# Side-chain substitutions in a minibinder against a phosphopantetheine-binding protein

The target was a phosphopantetheine-binding protein from Eubacteriales.

Target sequence: MERSEILSVLNAKIKEIKDNGKILSEDDYLDFKGAGLNSLELMTIIVYLEDYYEIEFEDEDLLISEYVYIKDLMDIVCKRMQLESL

Starting binder: QNFSASELREIKRLFRAINREVRKGRRRGMSAEEIREILSSEDFRNYLLEEEPGPSPSLVEEAIEFWVELIN

Modelled complex:
């Protein structure tokens, strides 16, 4: 449930930035091969997610060269939501 | 483009401040054009330059220009 909501939120925000008429899955690439996001656009998404879920990405989460797939970003959101619930 | 860890932290801080201003404008019913004017204002530029630690002026300009082109 929670992961499906995160994916829906990402699809909506990515569509606002880069509407290619495609509904993205967890297994889609973040870059030109999938969602089409560059580094600054990805940072925009990160800041949006922080605001939406009231979480904070830490410095280690900002190594955006390690973000290959949409699920990589979703995993960080889930991690931070879990840690902040402690 | 490749950014260092310290550059990514600075970009994130700038983007958080800009995002807050965009959301504030949208909550107030402002048009994209009105929000662009706020982001492009000298007052907002100076506000971003006063963040701790102080970001480089060229990065502030780049962040504002990016968001001005991004918002609809």
């Amino acid at each position: 449930m929670e992961r499906s909501e995160i994916l829906s939120v990402l699809n909506a925000k990515i569509k606002e930035i880069k509407d290619n008429g495609k509904i993205l899955s967890e297994d889609d690439y973040l870059d030109f091969k999938g969602a089409g996001l560059n580094s600054l656009e990805l940072m925009t998404i990160i800041v949006y997610l922080e605001d939406y879920y009231e979480i904070e990405f830490e410095d280690e989460d900002l190594l955006i060269s390690e973000y290959v797939y949409i699920k990589d970003l979703m995993d960080i959101v889930c991690k931070r939501m879990q840690l902040e619930s402690l | 483009q490749n950014f260092s860890a310290s550059e990514l932290r600075e970009i994130k801080r700038l983007f958080r401040a800009i995002n807050r201003e965009v959301r504030k404008g949208r909550r107030r019913g402002m048009s994209a054009e009105e929000i662009r004017e706020i982001l492009s204002s000298e007052d907002f530029r100076n506000y971003l330059l006063e963040e701790e630690p102080g970001p480089s002026p060229s990065l502030v300009e780049e962040a504002i220009e990016f968001w001005v082109e991004l918002i609809n």

All structures and binding effects described here came from computation rather than measurement.

1. The first candidate combined binder substitutions Arg9→Ala and Phe66→Tyr. Arg9 had formed a salt bridge with target Asp59, and Phe66 had rested against target Leu40 and Glu41. Predicted affinity decreased sharply, so the starting design remained the running best. Tyr66 kept both contacts, whereas Ala9 hardly reached Asp59. Losing the arginine was a plausible cause, but the substitutions were not separated.

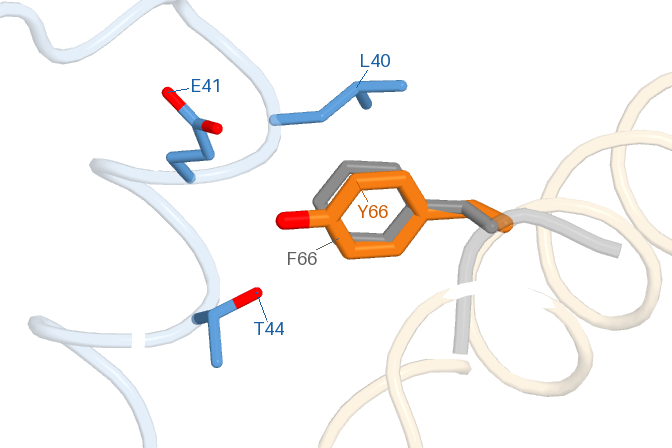
Phe66→Tyr beside target Leu40, Glu41 and Thr44, with the old side chain gray, the new one orange and target residues blue. Dashes in these pictures mark polar contacts in a single prediction; the text follows the consensus of the predictions, so the two can differ.

2. Arg23→Glu, which removed a salt bridge to target Asp51, was paired with Phe66→His, next to target Leu40 and Glu41. This candidate was superior by the score and became the running best. Glu23 lay against target Tyr48, while His66 retained its neighbors and added a hydrogen bond to target Thr44. Binder Phe15 and Trp67 also gained contact with target Val47. A ring that both packs and hydrogen-bonds may suit this partly polar site, though neither substitution could be credited alone.

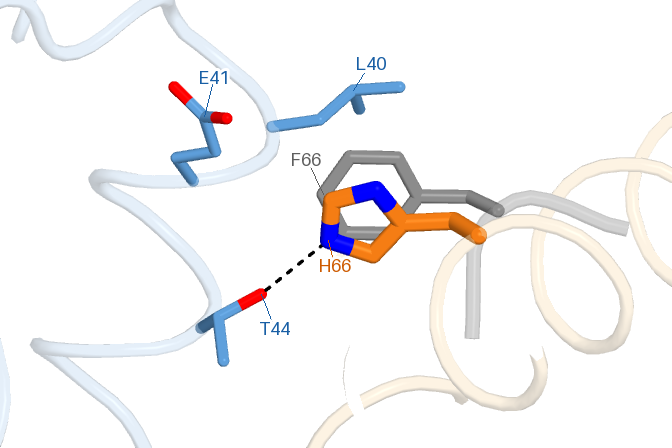
Phe66→His with target Leu40, Glu41 and Thr44.

3. Arg9→Thr, Ile11→Tyr and Asn72→His were introduced together. Arg9 had paired with target Asp59, Ile11 had grazed target Leu40 and Met43, and Asn72 had hydrogen-bonded to the backbone of target Glu16. The combination was predicted to destabilize the complex greatly and was dropped. Tyr11 packed against Leu40, but Thr9 and His72 made only marginal contact, and binder Lys12 traded its salt bridge with target Glu50 for one with Asp59. Either the lost polar contacts or the bulkier ring could have been responsible.

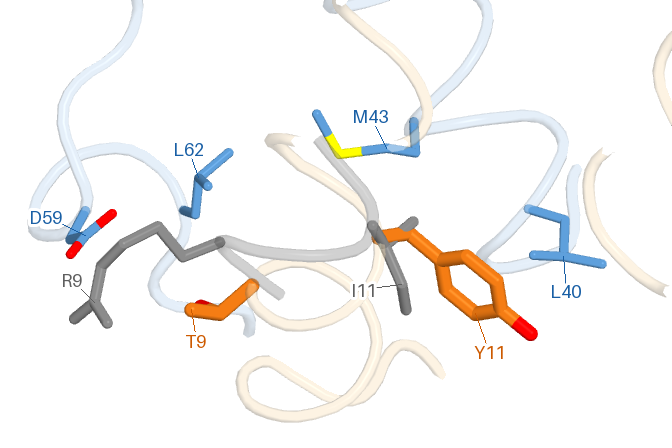
Ile11→Tyr and Arg9→Thr near target Leu40, Met43, Asp59 and Leu62.

4. Glu23→Phe replaced the binder residue lying against target Tyr48. The candidate was far inferior by the score, and Glu23 stayed. Phe23 found no lasting partner, and binder Lys12 lost its packing against target Glu50. The ring was probably left exposed at a site better suited to a polar side chain.

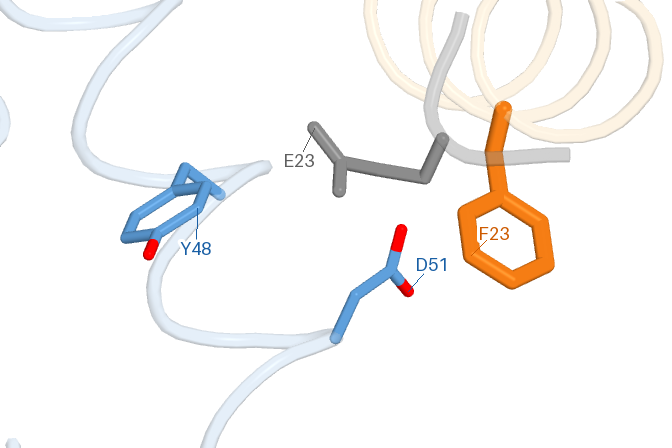
Glu23→Phe with target Tyr48 and Asp51.

5. Trp67→Phe shrank a binder ring that had covered target Thr44 and Val47. Predicted affinity was essentially unchanged, and tryptophan was retained. Phe67 reached only Thr44, suggesting that a smaller aromatic sufficed and that this Val47 contact was dispensable.

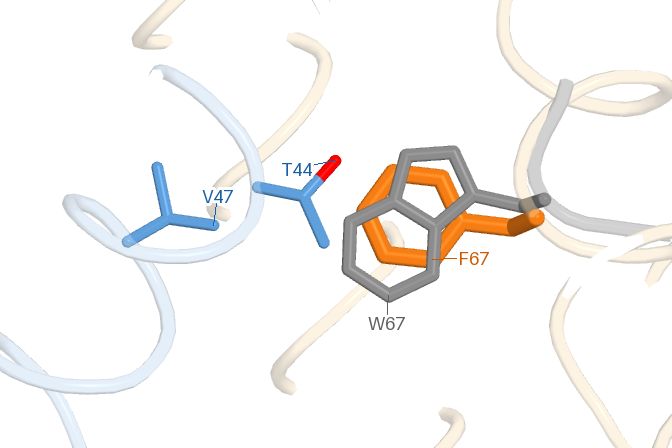
Trp67→Phe beside target Thr44 and Val47.

6. This candidate carried Arg9→His, Phe15→Val and Trp67→Lys. Arg9 had paired with target Asp59, Phe15 had spanned target Leu40, Met43, Thr44 and Val47, and Trp67 had shared the last two. A large decrease in predicted affinity followed, and none was kept. The binder shifted on the target: His9 scarcely met Asp59, Val15 held only Val47, and Lys67 made no persistent contact. Removing two large rings likely hollowed out the hydrophobic center, although individual effects were unresolved.

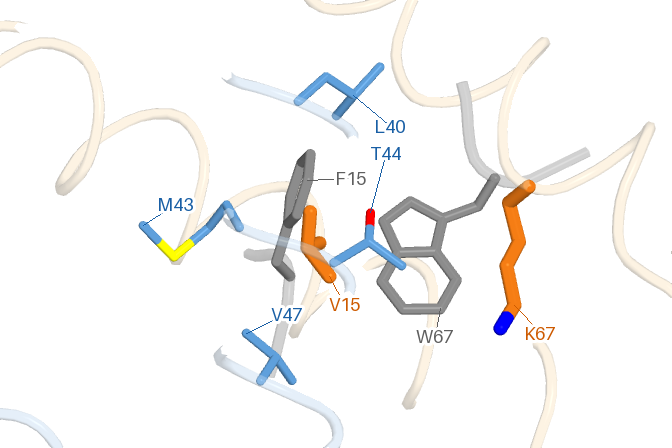
Phe15→Val and Trp67→Lys with target Leu40, Met43, Thr44 and Val47.

7. Ile11→Phe enlarged a binder residue that had only brushed target Leu40 and Met43. It was predicted to destabilize the complex substantially, so Ile11 remained. Phe11 packed against Leu40, but binder Trp67 lost target Val47 and binder Asn72 lost its hydrogen bond. Together with the Tyr11 candidate, this suggested that a ring here disturbs the surrounding fit.

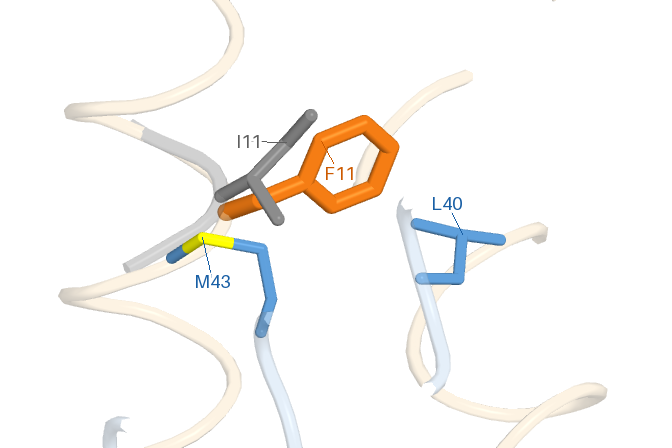
Ile11→Phe next to target Leu40 and Met43.

8. Phe15→Ile altered the binder side chain spanning target Leu40, Met43, Thr44 and Val47. By the score, the result was markedly inferior and was discarded. Ile15 kept three of these partners but lost Leu40, and binder Asn19 lost Val47. Like valine, isoleucine apparently lacked the reach to cover this patch.

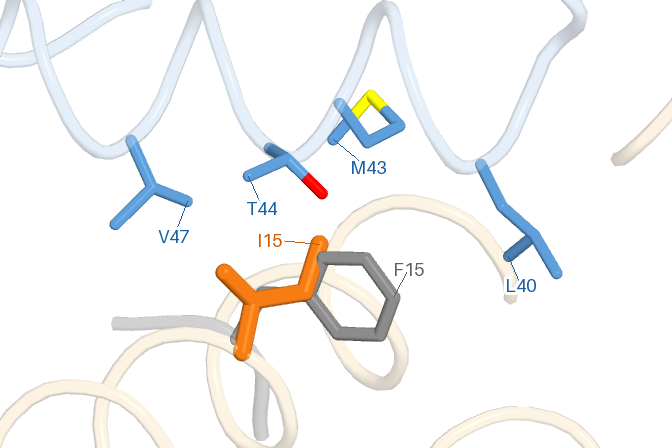
Phe15→Ile against target Leu40, Met43, Thr44 and Val47.

9. Lys12→His was tested alone. Lys12 had packed against target Met43, Glu50, Phe57 and Leu62, with a salt bridge to Glu50 and a hydrogen bond to the Phe57 backbone. Predicted affinity increased, making this the running best. His12 gave up Phe57 but kept the other neighbors and hydrogen-bonded to Glu50. Binder Phe3 gained packing against target Ser39, and Ile11 against target Leu40. The compact ring may have seated the helix better while still satisfying the carboxylate. Binder Arg9 lost its salt bridge to target Asp59, so that bridge appeared nonessential.

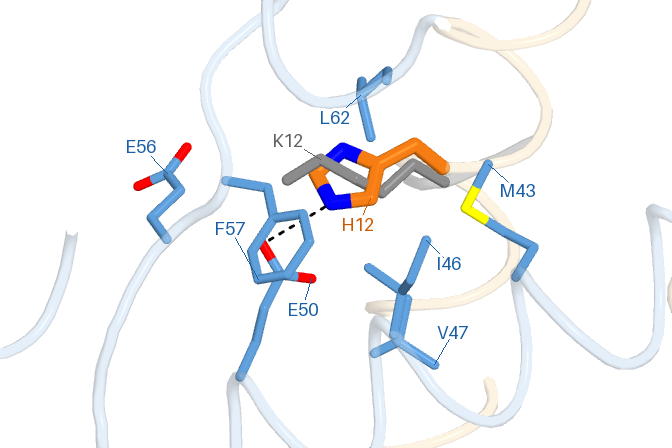
Lys12→His among target Met43, Ile46, Val47, Glu50, Glu56, Phe57 and Leu62.

10. Glu65→Gln and Glu69→Asn neutralized two residues of the binder's fourth helix, neither in sustained contact with the target. The candidate was comparable by the score and was not adopted. Neither amide reached the target, which probably explained the lack of effect.

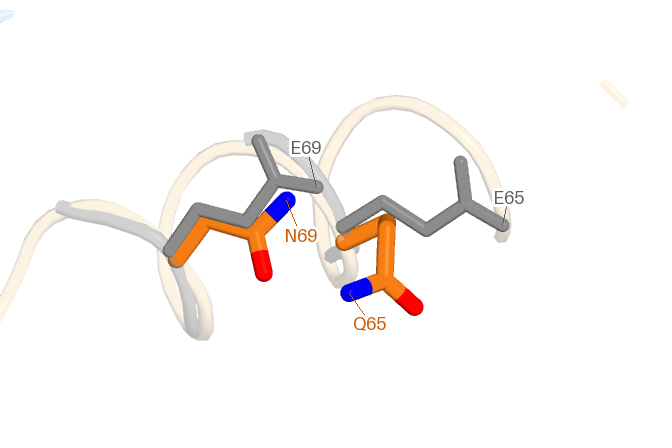
Glu65→Gln and Glu69→Asn, with no target residue near enough to draw.

11. Arg20→Lys changed a first-helix residue with no regular target partner. Predicted affinity held level, and the running best stood. Lys20 preserved the charge and likewise stayed off the interface.

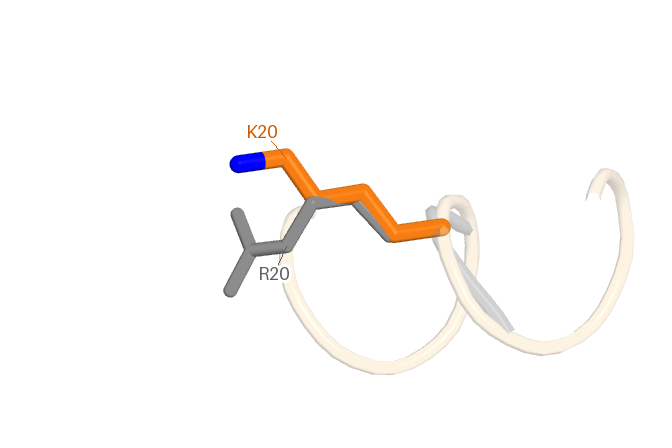
Arg20→Lys, with no target residue in drawing range.

12. Glu33→Lys reversed a charge on the binder's second helix, away from the interface. It was predicted neither to stabilize nor to destabilize the complex appreciably, and was left out. Lys33 seemed too remote for its charge to matter.

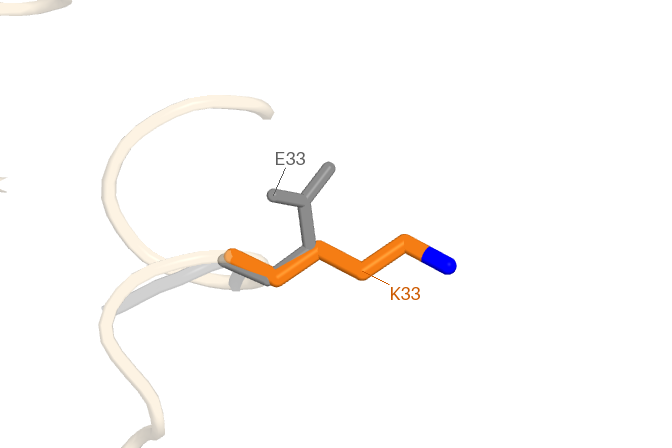
Glu33→Lys, shown without nearby target residues.

13. Arg16→Lys, Ala17→Val and Glu50→Arg were combined in the binder. Only Arg16 had engaged the target, packing against Val47, Glu50 and Glu56 and forming a salt bridge with that Glu50. Predicted affinity barely moved, and the running best was retained. Lys16 kept Val47 and paired with Glu56 instead, while binder Val17 and Arg50 made no steady contact. One salt bridge apparently stood in for the other.

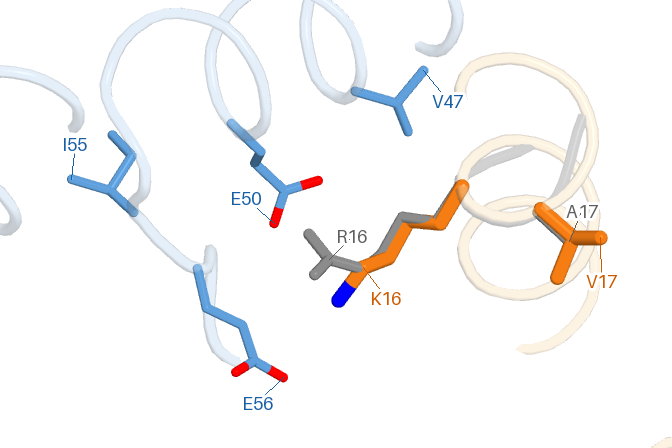
Arg16→Lys and Ala17→Val near target Val47, Glu50, Ile55 and Glu56.

14. Glu69→Asn, at a binder position without a target partner, was next tried alone. It was about equal by the score and was not kept. Asn69 again stayed clear of the target, consistent with a tolerant position.

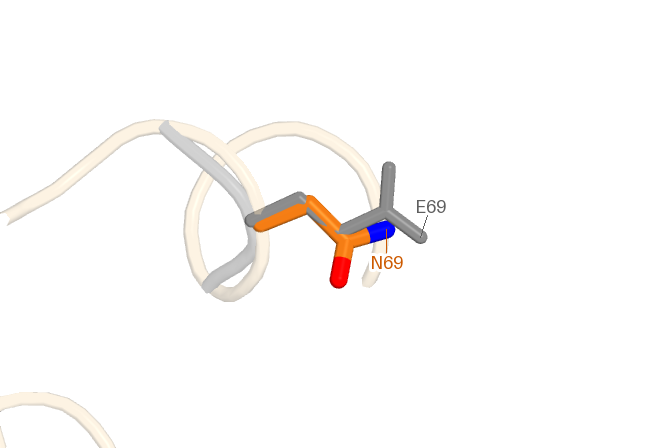
Glu69→Asn, with no target residue close enough to show.

15. Ala5→Leu and Glu62→Leu accompanied Arg16→Lys. Binder Ala5 had had no stable contact, Glu62 had grazed target Leu40, and Arg16 had paired with target Glu50. Predicted affinity stayed about the same, leaving the running best in place. Binder Leu5 met target Leu63, binder Leu62 packed against Leu40, and Lys16 switched to target Glu56. Binder Arg9 also regained its salt bridge. The added contacts did not explain the flat result.

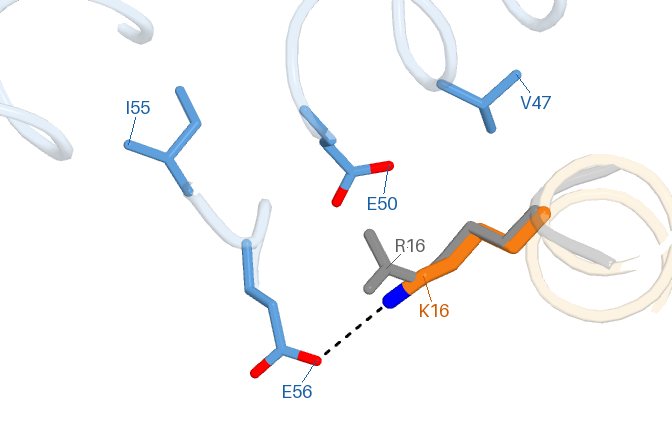
Arg16→Lys with target Val47, Glu50, Ile55 and Glu56.

16. Arg16→Lys and Glu62→Leu were then tested as a pair, replacing the partner of target Glu50 and a marginal neighbor of target Leu40. The candidate was neither superior nor inferior by the score and was set aside. Lys16 again paired with target Glu56, and the new leucine packed against Leu40. These exchanges seemed tolerated but of little joint value.

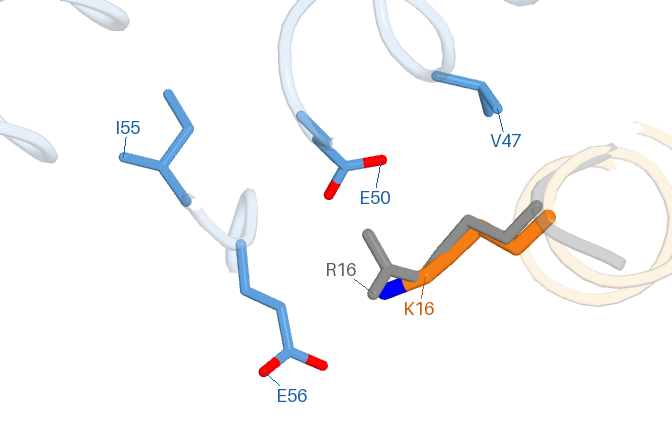
Arg16→Lys beside target Val47, Glu50, Ile55 and Glu56.

17. Pro57→Val changed a residue of the binder's fourth helix that had no lasting target contact. The predicted stability of the complex was little affected, and proline stayed. Val57 also remained off the interface. A backbone hydrogen bond between binder Gln1 and target Ser39 reappeared, evidently to little benefit.

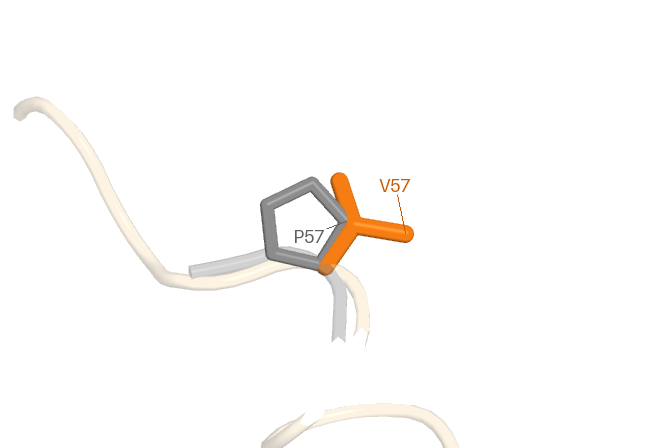
Pro57→Val, with no target residue close enough to draw.

18. Asn19→His was combined with Arg16→Lys and Glu62→Leu. Asn19 had touched only target Val47, Arg16 had paired with target Glu50, and Glu62 had grazed target Leu40. The candidate was predicted to stabilize the complex, and all three substitutions entered the running best. His19 packed against target Val47, Tyr48 and Asp51 and hydrogen-bonded to Asp51, while Lys16 and binder Leu62 behaved as before. Binder Glu23 also no longer sat close to the like-charged Asp51. Because the pair alone had been neutral, His19 likely supplied the gain in this background, its ring serving both the nonpolar surface and the carboxylate.

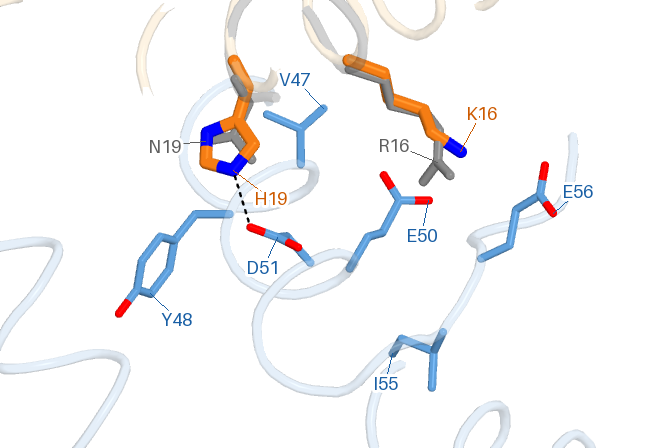
Arg16→Lys and Asn19→His with target Val47, Tyr48, Glu50, Asp51, Ile55 and Glu56.

The best design overall carried Lys12→His, Arg16→Lys, Asn19→His, Arg23→Glu, Glu62→Leu and Phe66→His. It was far superior to the start by the score, and its interface was predicted with confidence.

Final binder: QNFSASELREIHRLFKAIHREVEKGRRRGMSAEEIREILSSEDFRNYLLEEEPGPSPSLVELAIEHWVELIN

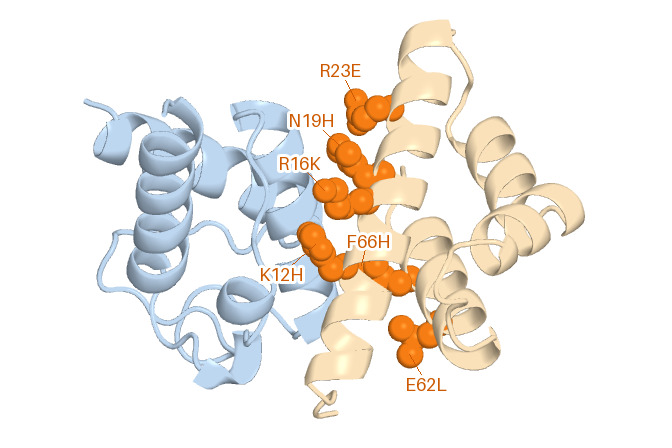
The final complex, with the target pale blue, the binder pale orange and side chains that differ from the start as orange spheres.

The predictions favored a binder that covered the target's largely hydrophobic patch of Leu40, Met43, Thr44 and Val47. This called for a broad aromatic ring at binder position 15, an aliphatic isoleucine at 11 and either tryptophan or phenylalanine at 67, with Phe3, Leu8, Leu62 and Leu70 packing around them. Polar partners at the rim were well served by histidines that both packed and hydrogen-bonded: His12 with target Glu50, His19 with target Asp51 and, on less direct evidence, His66 with target Thr44. Arginine and lysine at position 16 each found a target glutamate.

The predictions disfavored smaller branched side chains at binder position 15, aromatic rings at 11 and phenylalanine at 23. Arg9, beside target Asp59, appeared worth keeping, since every candidate lacking it was far inferior by the score, although it was never replaced alone. The substitutions tried away from the interface offered no predicted gain.